A helical minibinder against Treponema sortase

The starting design is a 91-residue minibinder whose two helices, joined by a loop, lie against a sortase from Treponema. Nothing here has been measured: the structures and all effects on binding are computed predictions.

Target sequence: MKIYHGGFLEVSCPRILEPSRAMDFGNGFYTTTSFNQAKKWSLIKKDRFHYEKAVVSAFEVDNEIFKTAKIKSKVFPKADEEWLDFVMANRQDIHFVYDYDVVMGAVANDNVYASLNLYEDGFLSKKELLDELIAWKYVDQICFHTEKSLNYLEFIKSEEVFQ

Starting binder: SLKELMKKLKKKAKKKMKKYYKLKKERNKQVAKALKEAKKSKGKGKGKVSDEEVERVDQISENMYDLKKSWVSMEKKLEKLEKKKKKKKKK

Modelled complex:
């Protein structure tokens, strides 16, 4: 299965960095199954932060990562209440205990992030948020939380992307 | 009350904005450090910005982005509540 990382330079040998901010699926290395989503992310970052380049790094991941007993995996098939509760747990605690080596599920878009922030700060109800989540179409992301999960990645190539 | 909700939103938005500019300063330092290291090693075969340094700069940038989106969303909510307050005053 091919997966993509959107950045400002090539990342061929990713690492699990120390937690520094709250993230949807917790601390880890983030990828998406959509090249176009990774490209969009890279270009948005380039424009917003005045990076010199927008670069997508492509990897092959062995589907065995989701089947093997050696890797504790979680897949959220929908952006529903289970997905939301997991996302909120991770966003509220940057040191959330990693029960999973790898997590797959929906990527929040800009409008969903706006609503998640309001919910997190107590200005939007859970029901209002869940109703808004239904309105959107999603692509998948895969977050690798541990170095042993990264061993299932094989770097293919990177490419500079343009608008 | 509506006034208390609006005051709370204003305060939280300002706090997130202040944190954003603190991280911007930190990111600028990290970029400057990486450029200095690259320049120092140019022509000696040791000047590459590591994958780990690339990921760190991106990590700070992503955190800044999250903070900005959060306070912009609070500003949008404040605008809606301002309109609601004006309608209440006219009744």
């Amino acid at each position: 299965m091919k997966i993509y990382h959107g950045g400002f330079l090539e990342v061929s040998c990713p690492r699990i960095l120390e937690p520094s901010r709250a993230m949807d699926f917790g601390n880890g290395f983030y990828t998406t199954t959509s090249f176009n989503q990774a490209k969009k992310w890279s270009l948005i970052k380039k424009d917003r932060f005045h990076y010199e380049k927008a670069v997508v790094s492509a990897f092959e991941v062995d589907n065995e990562i989701f089947k093997t007993a050696k890797i504790k995996s979680k897949v959220f098939p929908k952006a529903d209440e289970e997905w939301l509760d997991f996302v909120m747990a991770n966003r509220q605690d940057i040191h959330f205990v990693y029960d999973y080596d790898v997590v797959m599920g929906a990527v929040a878009n800009d409008n969903v992030y706006a609503s998640l922030n309001l919910y997190e700060d107590g200005f939007l109800s859970k029901k209002e948020l869940l109703d808004e989540l239904i309105a959107w179409k999603y692509v998948d992301q895969i977050c690798f939380h541990t170095e042993k999960s990264l061993n299932y990645l094989e770097f293919i190539k990177s490419e500079e992307v343009f608008q | 009350s509506l006034k208390e909700l609006m005051k709370k939103l204003k305060k939280k938005a300002k706090k997130k904005m202040k944190k954003y500019y603190k991280l911007k300063k930190e990111r600028n330092k990290q970029v400057a450090k990486a450029l200095k290291e690259a320049k120092k090693s140019k022509g000696k075969g040791k000047g590459k910005v590591s994958d780990e340094e690339v990921e760190r700069v991106d990590q700070i940038s992503e955190n800044m982005y999250d903070l900005k989106k959060s306070w912009v969303s609070m500003e949008k909510k404040l605008e809606k509540l301002e309109k609601k307050k004006k309608k209440k005053k006219k009744k």

The second helix supplies most of the interface. Near its start, V54 and V57 rest on target F8, and E55 lies against target V11 and L17. In the middle, D58, E62 and D66 form salt bridges to the target's basic pair, R21 and K45, while M64 and Y65 cover target F49. The first helix contributes less, reaching target F123, D121 and F49. Each trial mutates the best binder so far, which we call the parent sequence.

Trial 1 is R27→H/K39→R, both in the first helix. R27 leans on target F49, and K39 has no lasting partner. The variant's predicted affinity is far higher than the parent's. H27 keeps target F49 and adds packing and a hydrogen bond with target Y51, while R39 forms a salt bridge with target E52. A compact polar ring plausibly suits this aromatic patch, and arginine the nearby acid, though their contributions cannot be separated. Both mutations are carried forward.

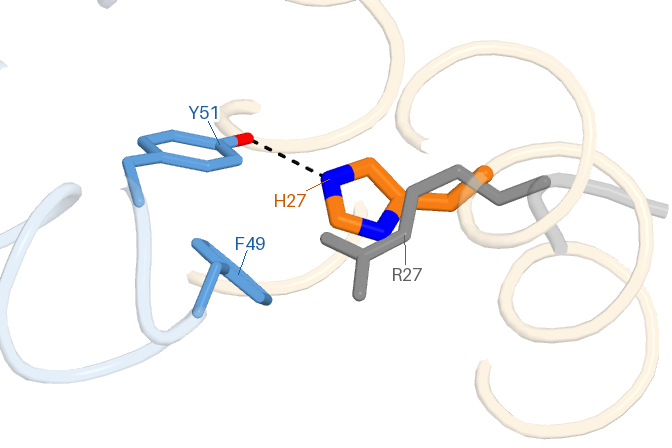
R27→H beside target F49 and Y51, with the old side chain gray, the new one orange and target residues blue. Each close-up shows one of several predicted models, with close polar atoms joined by dashes; the discussion ignores those that don't recur across predictions.

Trial 2, L35→R/V57→K, changes one residue in each helix. L35 lies against target E52, and V57 against target F8. With this pair, modelled binding weakens sharply, and the parent stays. The variant cannot be placed reliably on the target, so there are no new contacts to read. One possible cause is the cost of putting charged side chains where aliphatic ones sat near a phenyl ring.

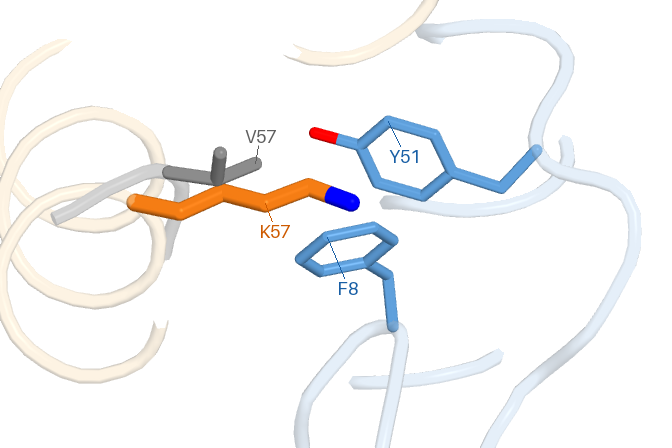
V57→K near target F8 and Y51, with the variant laid onto the parent's pose.

Trial 3, L5→I/K8→E, moves to the start of the first helix, where both residues touch target F123. The prediction classes this mutant as roughly affinity-neutral, and it is not kept. I5 only grazes the ring, E8 still lies against it, and binder K12 loses its salt bridge to target D121. This end of the interface seems to tolerate small losses.

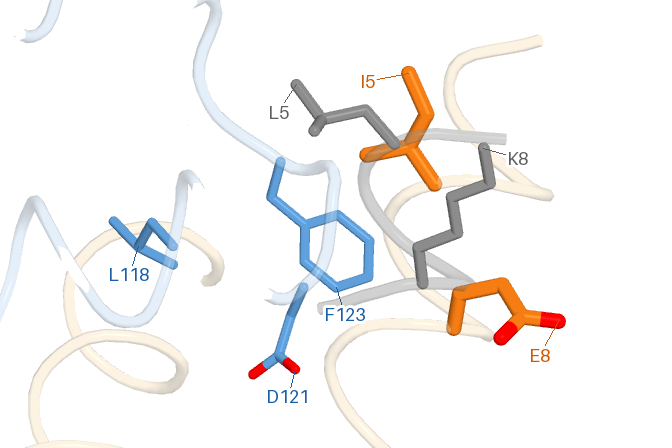
L5→I and K8→E with target L118, D121 and F123.

Trial 4 is K16→Q/S70→L. From the first and second helices respectively, both residues just brush target N117. In the parent sequence, the pair appears unfavorable to predicted binding and is dropped. Q16 has no persistent contact, whereas L70 settles against target Y113 and N117. The contacts do not explain the decline, since the variant gains packing.

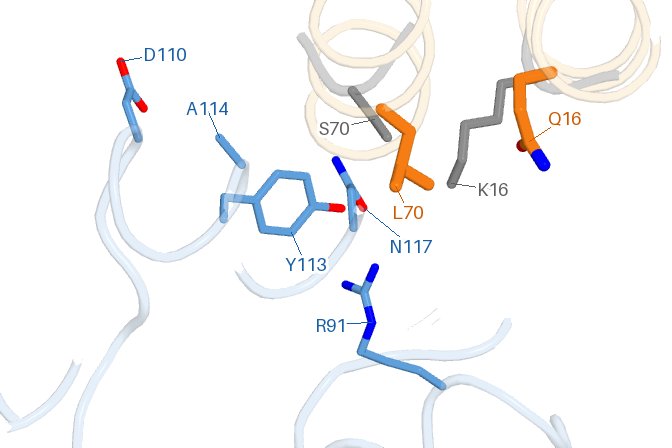
K16→Q and S70→L with target D110, Y113, A114 and N117.

Trial 5 is A38→M/Q59→W. A38, in the first helix, has no regular partner, and Q59, in the second, rests on target L17. Computed affinity is similar to that of the parent, which stays. M38 reaches target L9, and W59 lies across target R21, M23 and N27 instead of L17. There appears to be room for larger side chains, but no net reward for this pair.

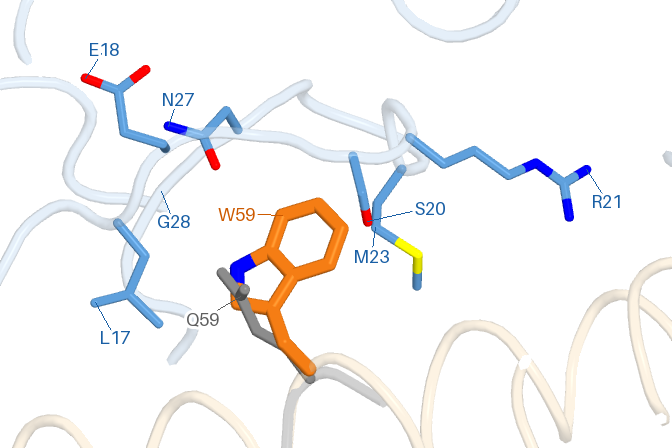
Q59→W among target L17, S20, R21, M23 and N27.

Trial 6, E55→Q/M74→F, alters two distant parts of the second helix. E55 sits among target V11, P14, R15, L17 and F29 and hydrogen-bonds to the R15 backbone, while M74 has no steady contact in this parent. With these mutations, predicted binding improves. Q55 retains the backbone bond and much of the packing, and F74 meets target N117, L118 and D121. The ring may cover that helical surface better than flexible methionine, and a neutral amide may be easier to bury than a carboxylate. Either could matter, and both enter the parent sequence.

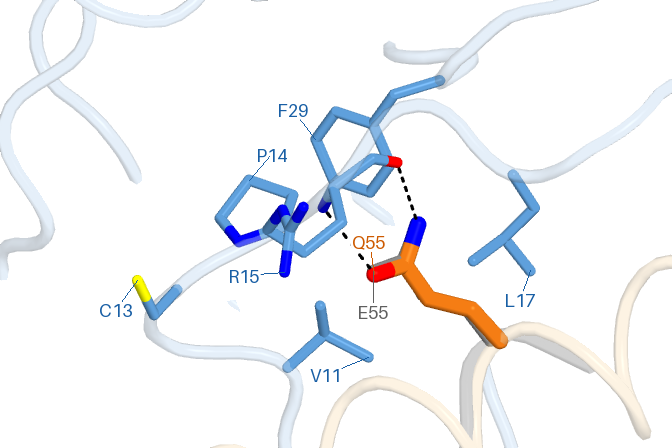
E55→Q with target V11, P14, R15, L17 and F29.

Trial 7 is K12→R/A34→E, in the first helix. K12 touches target F123 and forms a salt bridge with target D121, and A34 skims target F8 and L9. The mutant is predicted to be affinity-reducing and is set aside. R12 keeps F123 but loses D121, and E34 remains at the margin of F8 and L9. The lost bridge could be responsible, as could an acid next to nonpolar side chains.

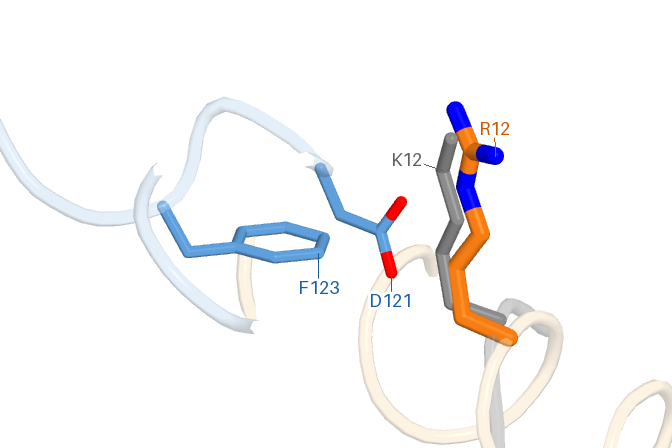
K12→R beside target D121 and F123.

Trial 8 is L35→Q alone, at a first-helix position that now rests on target F8. In the model, this mutation proves favorable to binding, and it is carried forward. Q35 still contacts F8, but also lies against target E52 and hydrogen-bonds to its backbone. Glutamine probably suits this boundary between aromatic and polar surface because it adds a hydrogen bond without adding charge. Position 35 can evidently be polar, although that does not tell us which mutation hurt in trial 2.

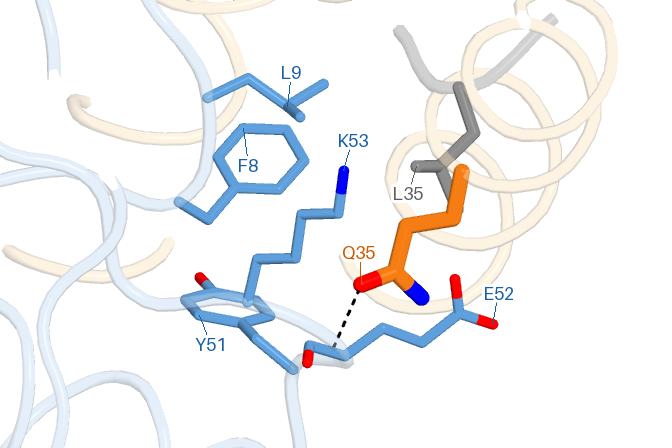
L35→Q with target F8, L9, Y51 and E52.

Trial 9 is Q55→E/D66→N, in the second helix. Q55 holds the backbone of target R15, while D66 pairs with target R21 and touches target Y113. The variant's expected affinity is close to the parent's, so nothing is adopted. E55 keeps the backbone bond, and N66 trades the salt bridge for a hydrogen bond to Y113. Binder E62 also loses its bridge to R21. Unless the mutations offset each other, position 55 accepts acid or amide, and charge pairing with R21 is dispensable.

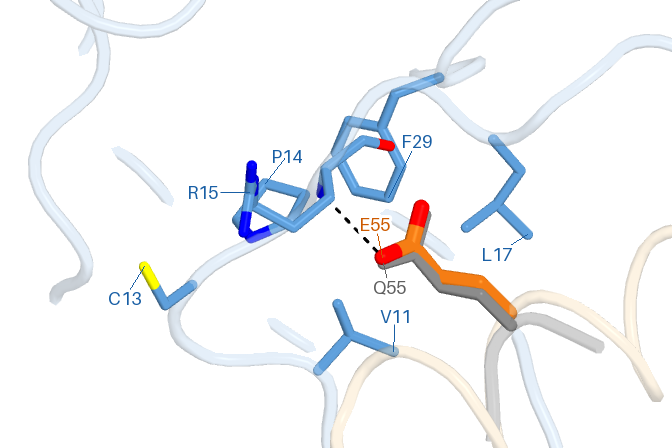
Q55→E with target V11, P14, R15 and L17.

Trial 10 is R39→E/V49→D. R39, in the first helix, bridges to target E52, and V49, in the loop, lightly touches target L9. With these changes, computed binding weakens, and the parent stands. Neither acid finds a stable partner, and binder Q35 loses its hold on target F8 and E52. Repulsion between binder E39 and target E52 is a likely cause, though D49 may contribute.

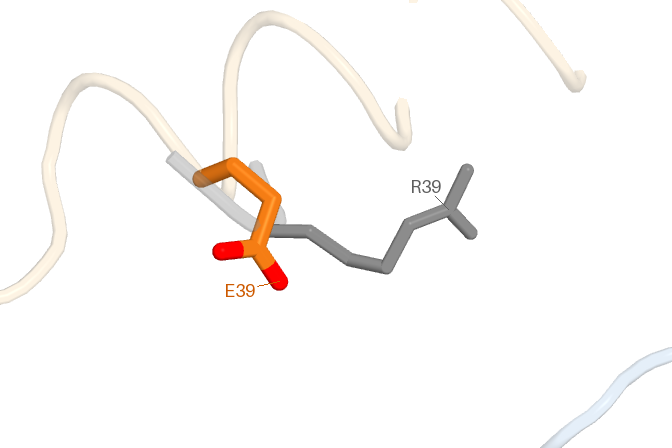
R39→E with the old binder laid onto the new pose and no target residue near enough to draw.

Trial 11 takes K12→R by itself, replacing the first-helix lysine that pairs with target D121. The prediction is essentially affinity-neutral, and lysine stays. R12 makes the same salt bridge, so either base seems to serve. This points toward A34→E as the liability in trial 7, with the caveat that the parent has since acquired Q35.

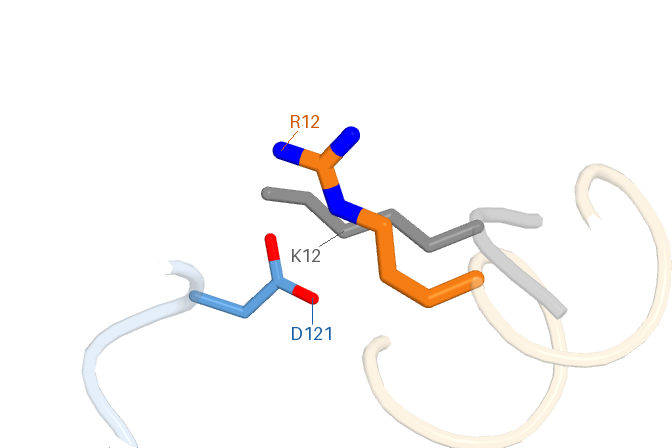
K12→R beside target D121.

Trial 12 is F74→Y/K77→E, far along the second helix. Both residues lie on target L118, and F74 also meets target D121. Placed in the parent sequence, the pair seems inconsequential for modelled binding and is not retained. Y74 hydrogen-bonds to D121 but leaves L118, which E77 still touches. The new bond may simply compensate for lost packing.

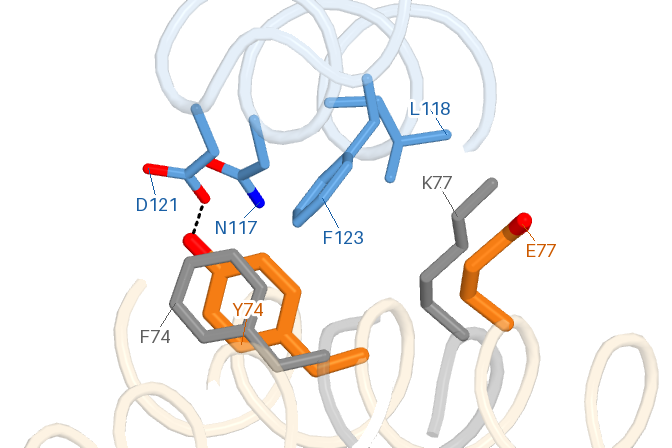
F74→Y and K77→E with target N117, L118, D121 and F123.

Trial 13 is V54→I/K77→Y, also in the second helix. V54 nestles among target F8, L9 and V11, and K77 contacts target L118. Predicted affinity is about level with that of the parent, which is kept. Both replacements touch the same partners as before, suggesting that the added bulk fits but reaches nothing useful.

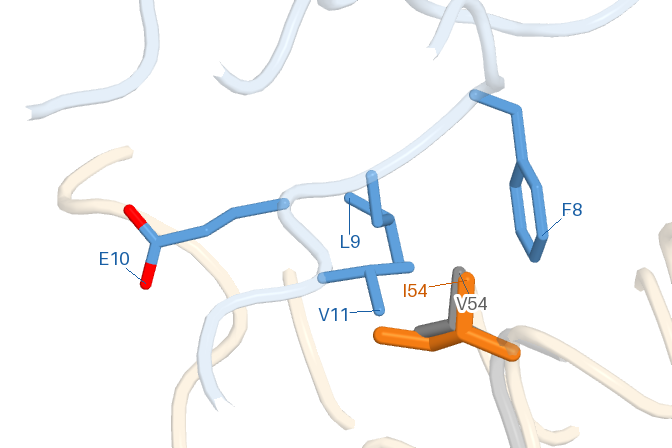
V54→I among target F8, L9, E10 and V11.

Trial 14 is E62→S, midway along the second helix. E62 forms salt bridges with target R21 and K45 and a hydrogen bond with target W41. With serine, computed binding holds about steady, and the parent is unchanged. S62 hydrogen-bonds to K45, as do binder S61 and the backbone of binder D58. These new bonds may make up for a charged network that looked more important than it is.

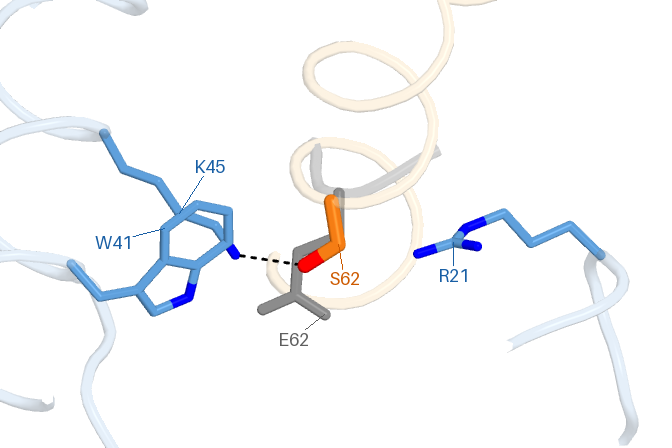
E62→S with target R21, W41 and K45.

Trial 15 is F74→Y alone, changing the second-helix ring that rests on target L118 and D121. This mutant is computed to be about affinity-neutral, so phenylalanine remains. Y74 touches target N117 and hydrogen-bonds to D121. Together with trial 12, this suggests that either aromatic residue will do.

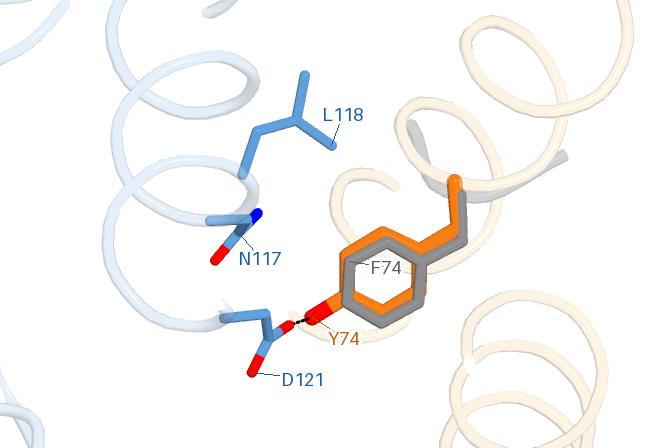
F74→Y with target N117, L118 and D121.

The best design is the one from trial 8, carrying R27→H/L35→Q/K39→R/E55→Q/M74→F. It is predicted to bind far better than the start, and its interface is modelled with confidence.

Final binder: SLKELMKKLKKKAKKKMKKYYKLKKEHNKQVAKAQKEARKSKGKGKGKVSDEEVQRVDQISENMYDLKKSWVSFEKKLEKLEKKKKKKKKK

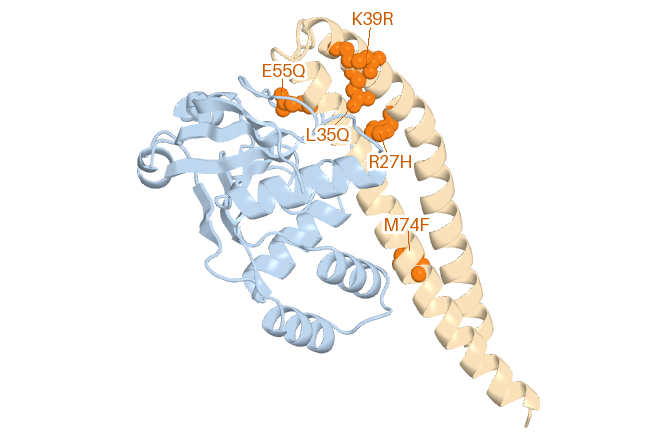
The whole final complex, with the target pale blue, the binder pale orange and side chains that differ from the start as orange spheres.

The predictions favor a binder that engages the region around target F8, F49, Y51 and E52 with both helices. On the first helix, the clearest preference is glutamine at 35, packing on target F8 and bonding to the backbone of target E52. Histidine at 27 and arginine at 39 are favored as a pair. On the second helix, the favored arrangement has aliphatic residues at 54 and 57 against target F8, a glutamine or glutamate at 55 bonding to the backbone of target R15, and an aromatic ring at 74 near target L118 and D121. Binder D58, Y65 and K69 keep their contacts with target K45 or D110 in the final design, but their importance is untested.

The predictions allow latitude at binder positions 62 and 77 and either base at 12, and show no benefit from the bulkier residues tried at 38, 54 and 59. They disfavor the combinations that put positive charges at 35 and 57, acids at 39 and 49, or glutamine at 16 with leucine at 70, and probably also an acid at 34, beside target F8 and L9.